User: The target is 5-hydroxyisourate hydrolase from Aeromonas, and the binder is a nanobody, numbered sequentially along its chain.

Target: MTVLTTATLLLAAGVANAADKTDASLLATDPYQLSSHVLDTSMGKGASSVEVKLFKAADDKSETWTLVDTQKTDSNGRIKTFLPREKGNAADKLGKYKLTFATGAYYQAQKKETFYPNVSVEFSISDNTHYHVPITLTQYGYSTYRGN

Starting binder: EVQLVESGGGLVQAGDSLRLSCTASGRTIRNSLVAWFRQAPGKEREFVSVIIPVVSVTDYADSVRGRFSISADSAKNTVYLQMNSLKPEDTAVYYCAVTDIDSGGYWRDSSTYTHWGQGTQVTVSS

Here is the predicted structure of the unmutated complex.
């Protein structure tokens, strides 16, 4: 119901003022708030053409996920273009997110087995800074860390 | 400006051990690829080892696997190469190299790395 959105906007009047600090300088220097990288540690390189889905939860306690974006890693294993910044309001980007990496398809294309049909990483965005959420992979292990 | 300073090289006998250090300034190594390469006289620079400190992921050239061990102390912004059971074939100038973890290229290729130290000489007498 679109009426609920207008009520949320009224509550966000003070938040919209703080969110108006997504200014032209930030938009120019960091136009996307979220990036990721898939590192194939057995080959010692970025893992190219890995499909990555970005989901956002309805709220911090929700088990319901909405698909926000789907991209593939580039030739260096990177996605630099998640969550484009929008002038005026950063508050809509706050919340609980999940990246799901299509690791099974990646290894299947190489005719390799993996323990991981997919890998998902849940994280929170709590301010307007840049978030970098990478993973490292082998066929039978993965790790993640908060990057730059 | 990013700088790398290697130390710990020297003249040793076959079978001896040495520990090399590489201390970085101008960037933190935690989210970096940090590698050791070596160059013997008349040969091309070759990969020795790499570490990603934040996740402790390591790799080694086959010629040193089992004898060399790479490690990091992120608090000191320093990477170490412990070299055991040294052989005359290990004689070389050893270079530390660093690049952003999300740079392109293969980790074993020297062209992947953006910053290099001056090198430290290791000489292993037979």
């Amino acid at each position: 119901m679109t009426v609920l959105t207008t009520a949320t906007l009224l509550l966000a009047a003070g938040v919209a003022n703080a969110a108006d600090k997504t200014d032209a300088s930030l938009l120019a220097t960091d136009p996307y708030q979220l990036s990721s990288h898939v590192l194939d540690t057995s080959m010692g390189k970025g893992a190219s053409s890995v499909e990555v889905k970005l989901f956002k939860a309805a709220d911090d306690k929700s088990e319901t996920w909405t698909l926000v974006d789907t991209q593939k890693t580039d030739s260096n294993g990177r996605i630099k273009t998640f969550l484009p910044r929008e002038k005026g309001n950063a508050a809509d980007k706050l919340g609980k997110y999940k990246l799901t990496f299509a690791t099974g398809a990646y290894y299947q294309a190489q005719k390799k087995e993996t323990f991981y049909p997919n890998v998902s990483v849940e994280f929170s965005i709590s301010d307007n800074t840049h978030y970098h959420v990478p993973i490292t992979l082998t066929q039978y292990g993965y790790s993640t860390y908060r990057g730059n | 400006e990013v700088q790398l300073v290697e130390s710990g090289g020297g003249l040793v006998q076959a079978g001896d051990s040495l520990r090399l250090s590489c201390t970085a300034s101008g960037r933190t190594i935690r989210n970096s690829l940090v590698a050791w390469f070596r160059q013997a006289p008349g040969k091309e620079r070759e990969f020795v080892s790499v570490i990603i400190p934040v996740v402790s992921v390591t790799d080694y050239a086959d010629s040193v696997r089992g004898r060399f061990s790479i490690s990091a102390d992120s608090a000191k912004n320093t990477v170490y190469l412990q070299m055991n059971s040294l052989k005359p074939e290990d004689t070389a100038v050893y270079y530390c190299a660093v690049t952003d973890i999300d740079s392109g290229g293969y980790w074993r290729d020297s062209s992947t790395y953006t910053h290099w130290g001056q090198g430290t000489q290791v000489t292993v007498s037979s």

Where is the site?

Expert: It spans target strands and loops, including His37 to Gly46, Asn76, Arg78, His132, Thr136 and Ser143 to Asn148. Every structure here is modelled, and every statement about binding is a prediction from those models, not a measurement.

User: The first trial makes G104H and W107L in the binder's CDR3. What happens?

Expert: Gly104 grazes target Asn76, while Trp107 rests on target Leu39, Thr41, Gly44 and Lys45, with a backbone hydrogen bond to Gly44. The predicted effect is strongly negative. No reliable pose emerges, and either replacement could be responsible.

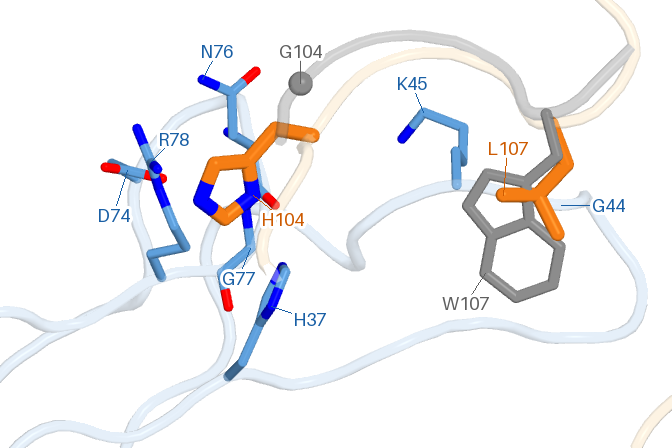
G104H and W107L overlaid on the earlier pose near target Gly44 and Asn76, with old side chains gray, new ones orange and target residues blue. Dashes in these pictures mark polar contacts in a single prediction; the text counts only contacts that most of the models share.

User: What about N31F in CDR1 with V57I in CDR2?

Expert: Asn31 hydrogen-bonds to target Asn148, and Val57 touches Thr41. The pair is expected to enhance affinity and becomes the current lead. Phe31 lies against target Tyr145, Gly147 and Asn148, and Ile57 adds Thr136. Both plausibly bury more surface.

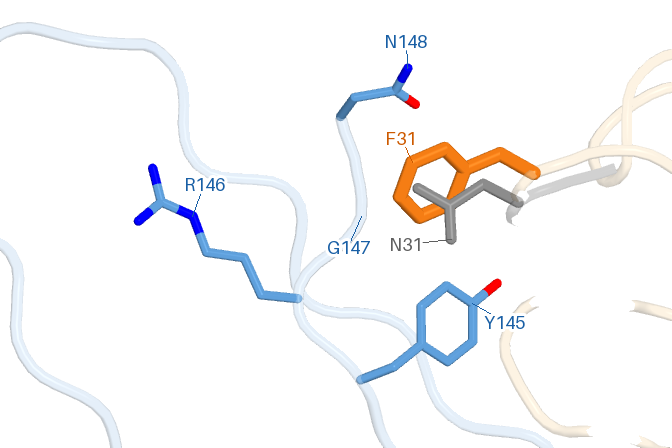
N31F beside target Tyr145, Gly147 and Asn148.

User: And F31N with I101P?

Expert: Phe31 covers that target loop, and CDR3's Ile101 touches target Leu39. This is expected to be a weaker binder. Asn31 regains its hydrogen bond but lacks the Gly147 contact, while Pro101 still meets Leu39. Lost aromatic packing or proline's rigidity could explain it.

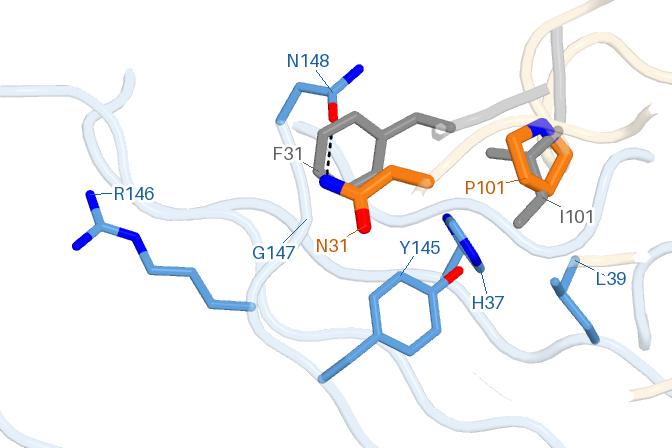
F31N and I101P near target Leu39, Tyr145 and Asn148.

User: How does V55L fare?

Expert: Val55, in CDR2, sits against target Tyr145. The predicted effect is negative. Leucine adds target Thr136, and binder Gly104 gains a backbone bond, but Ile57 loses Thr136 and Trp107 loses Leu39. The longer side chain may unsettle its neighbours.

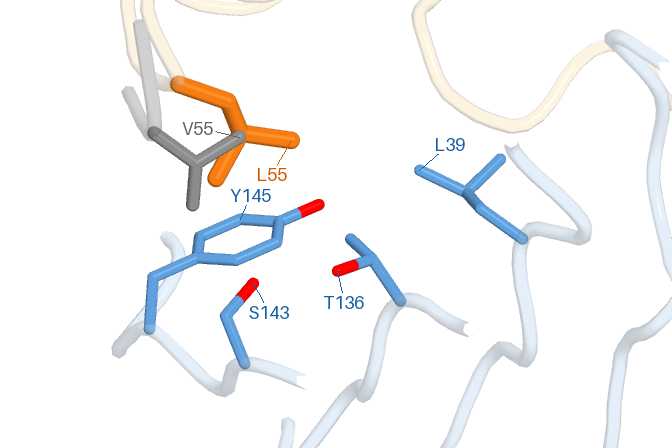
V55L beside target Thr136 and Tyr145.

User: What do F31T and W107N do?

Expert: Phe31 contacts the target's Tyr145 loop, and Trp107 its Gly44 region. The pair is expected to reduce affinity sharply. The binder adopts another pose, with Asn107 bonded to target Val68's backbone and Thr31 lacking a steady partner. Removing two rings probably costs essential packing.

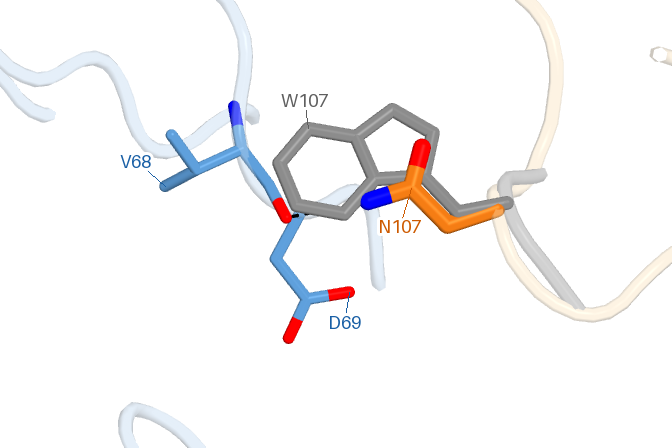
W107N near target Val68 and Asp69, with the old binder overlaid.

User: And G105D with W107H?

Expert: Gly105 only brushes target Gly44 and Lys45, which Trp107 covers. A much weaker binder is expected. There is no dependable pose from which to separate the added charge from the smaller, more polar ring.

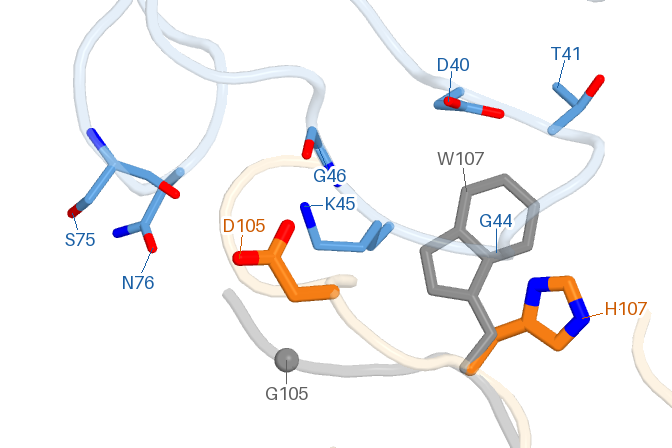
G105D and W107H overlaid on the earlier pose near target Gly44 and Lys45.

User: What about W107F alone?

Expert: Tryptophan spans target Leu39, Thr41, Gly44 and Lys45. The predicted effect is positive, making this the current lead. Phenylalanine keeps Leu39, Gly44 and the backbone bond. Binder Asp102 gains a hydrogen bond to His132, and Gly104 a backbone bond to Gly46, so this compact hydrophobic ring may let CDR3 settle differently.

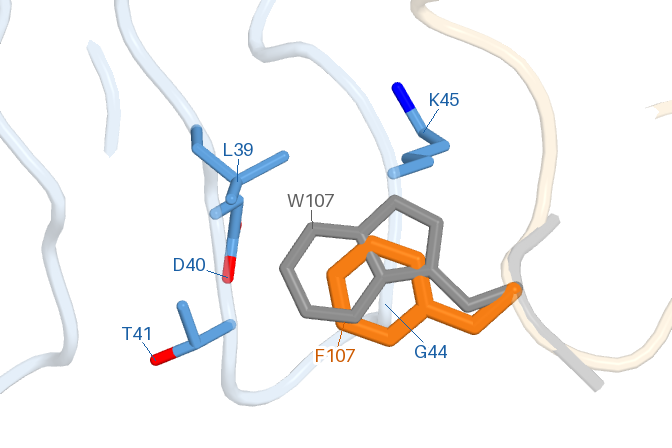
W107F beside target Leu39, Thr41 and Gly44.

User: How do F31W and G104N compare?

Expert: Phe31 touches target Tyr145, Gly147 and Asn148, and Gly104 bonds to Gly46. Together they are expected to reduce affinity greatly. Trp31 keeps only Tyr145, while Asn104 trades Gly46 for hydrogen bonds to Asn76 and Arg78. Either loss could matter.

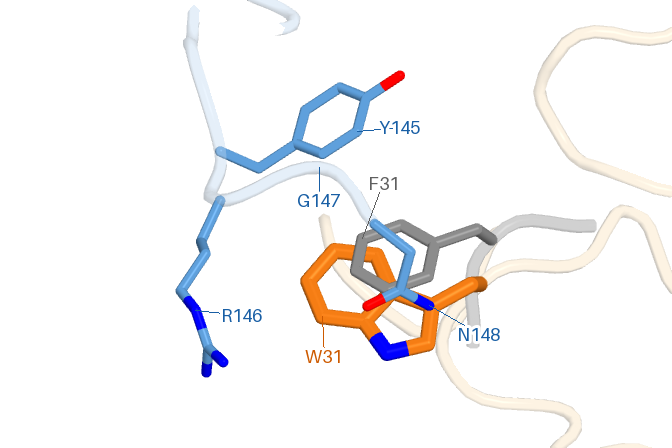
F31W beside target Tyr145, Gly147 and Asn148.

User: And G104N with G105M?

Expert: Gly104 holds its Gly46 bond, and Gly105 skims target Gly44 and Lys45. The predicted effect is heavily negative. Both new side chains make only glancing contacts, and the Gly46 bond disappears. This turn may need glycine's flexibility.

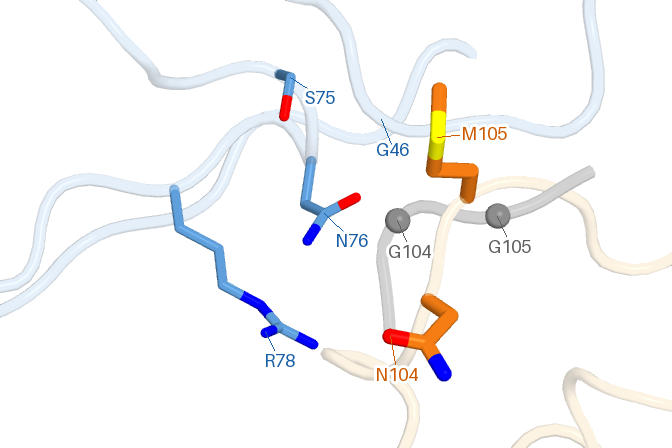
G104N and G105M near target Gly46, Asn76 and Arg78.

User: What does D102Y do?

Expert: Asp102 hydrogen-bonds to target His37 and His132, and through its backbone to Arg78. Predicted affinity is essentially unchanged, so the current lead stays. Tyrosine rests against both histidines, keeps the Arg78 bond and adds bonds to Asn148, perhaps offsetting those lost.

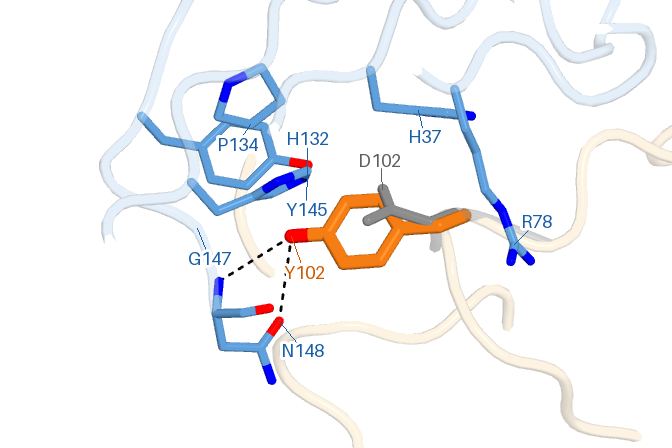
D102Y among target His37, Arg78, His132 and Asn148.

User: And V55P?

Expert: Val55 now touches target Thr136 and Tyr145. This is expected to be a far weaker binder. No credible pose is found, possibly because proline distorts CDR2's backbone.

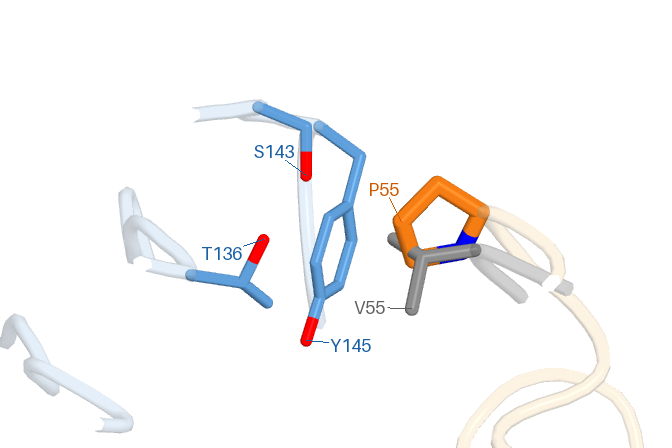
V55P near target Thr136 and Tyr145.

User: What about G104Y alone?

Expert: Gly104 makes the backbone bond to target Gly46. A large drop in affinity is expected. Tyrosine leans on target Asn76 instead, and binder Ile101 loses its Leu39 contact. As with the asparagine variants, a side chain here seems to pull the turn away from Gly46.

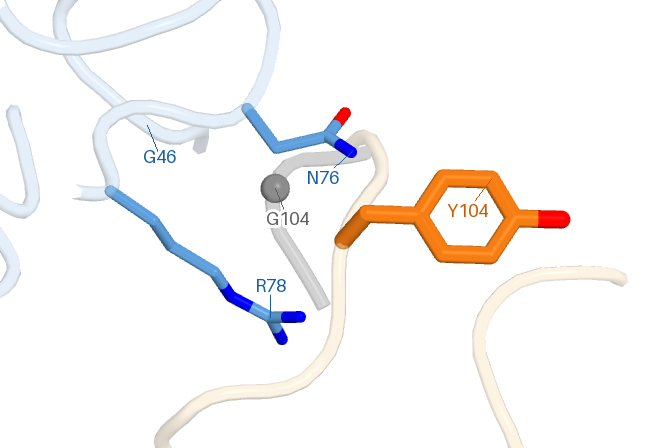
G104Y near target Gly46, Asn76 and Arg78.

User: How about D102Q with S103D?

Expert: Asp102 bonds to both target histidines, and the backbones of both binder residues bond to Arg78. The predicted effect is negative. Gln102 keeps its His132 and Arg78 bonds but not the His37 one, and Asp103 merely grazes Asn76 and Arg78. The missing bonds may explain it.

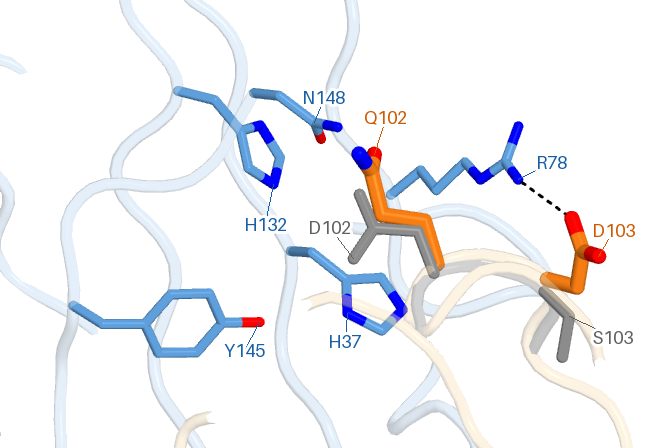
D102Q and S103D near target His37, Arg78 and His132.

User: And I101V with F107W?

Expert: Ile101 touches target Leu39 and Tyr145, and Phe107 touches Leu39 and Gly44. This is expected to be a stronger binder and becomes the current lead. Val101 makes only light contacts, while Trp107 meets Thr41 and Gly44, keeping the backbone bond. Only Val101 distinguishes this from the earlier lead with Phe31, Ile57 and Trp107, so valine appears helpful alongside tryptophan, though the contacts don't show why.

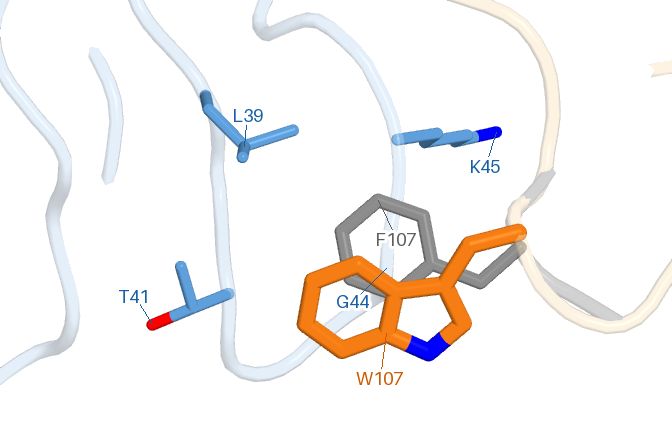
F107W beside target Leu39, Thr41 and Gly44.

User: What does W107N do alone?

Expert: Trp107 lies on target Thr41 and Gly44. The replacement is expected to reduce affinity severely. The pose shifts, with asparagine again bonding to target Val68's backbone. A small polar group apparently cannot hold the original patch.

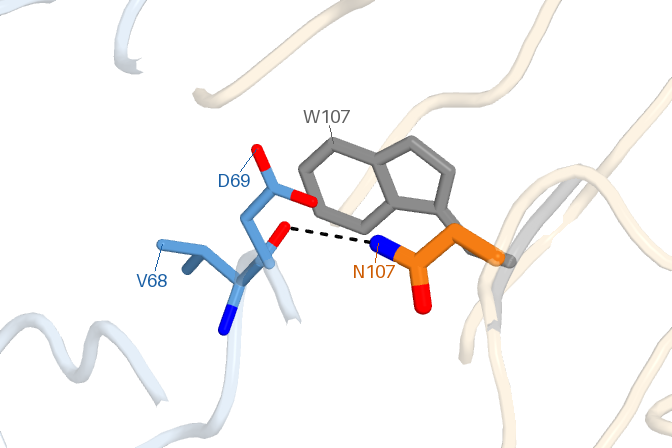
W107N near target Val68 and Asp69, with the old binder overlaid.

User: And W107L alone?

Expert: It replaces the same ring over Thr41 and Gly44. The predicted effect is strongly negative. Leucine keeps the Gly44 contact and backbone bond but loses Thr41. Phenylalanine also lacks Thr41 yet fares well, so a flat hydrophobic face probably matters more than that contact.

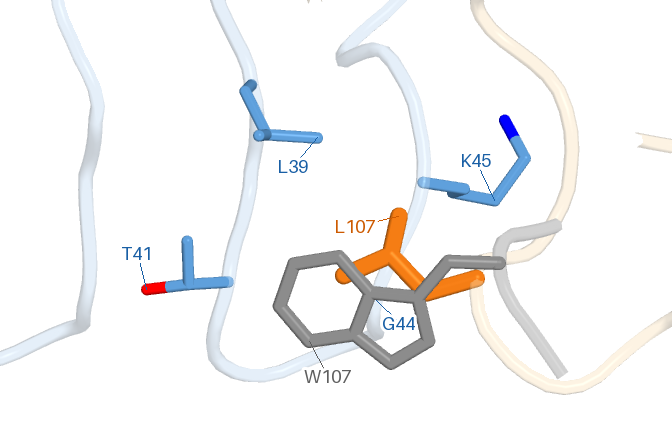
W107L beside target Thr41 and Gly44.

User: What about V54L?

Expert: Val54, in CDR2, rests on target Tyr145. The variant is expected to be a much weaker binder. No convincing pose forms, perhaps because leucine's longer reach crowds the tyrosine.

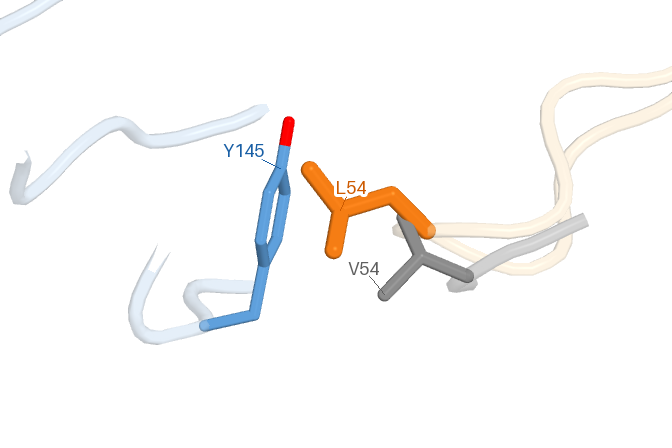
V54L overlaid on the earlier pose beside target Tyr145.

User: Which design comes out best?

Expert: The one carrying N31F, V57I and I101V, with Trp107 restored. It is expected to be a far stronger binder than the start, and its modelled interface is confident.

Final binder: EVQLVESGGGLVQAGDSLRLSCTASGRTIRFSLVAWFRQAPGKEREFVSVIIPVVSITDYADSVRGRFSISADSAKNTVYLQMNSLKPEDTAVYYCAVTDVDSGGYWRDSSTYTHWGQGTQVTVSS

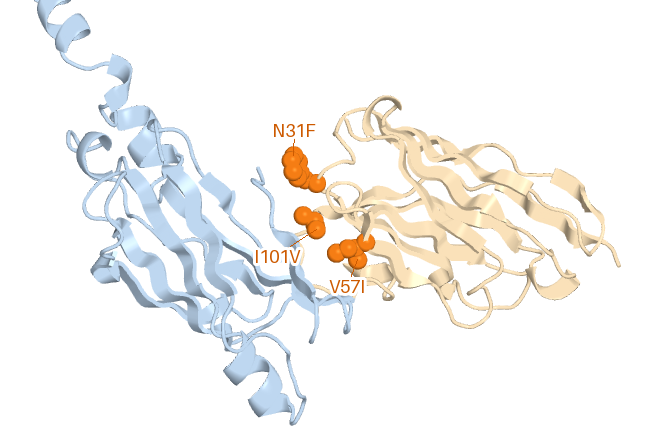
The final complex, with the target pale blue, the binder pale orange and side chains differing from the start as orange spheres.

User: What does this target want from a binder?

Expert: The predictions favor a hydrophobic aromatic, tryptophan or phenylalanine, at binder position 107 over target Gly44. They favor compact valines at 54 and 55 against Tyr145, with Phe31 on the same target loop and Ile57 by Thr41 and Thr136, although those two are only introduced together. Valine suits 101 alongside Trp107.

On the polar side, aspartate or tyrosine at 102 engages target His37 and His132, the backbones of 102 and 103 bond to Arg78, and glycine at 104 bonds to Gly46. The predictions argue against leucine or asparagine at 107, leucine at 54 or 55, proline at 55, and a bulky side chain at 104.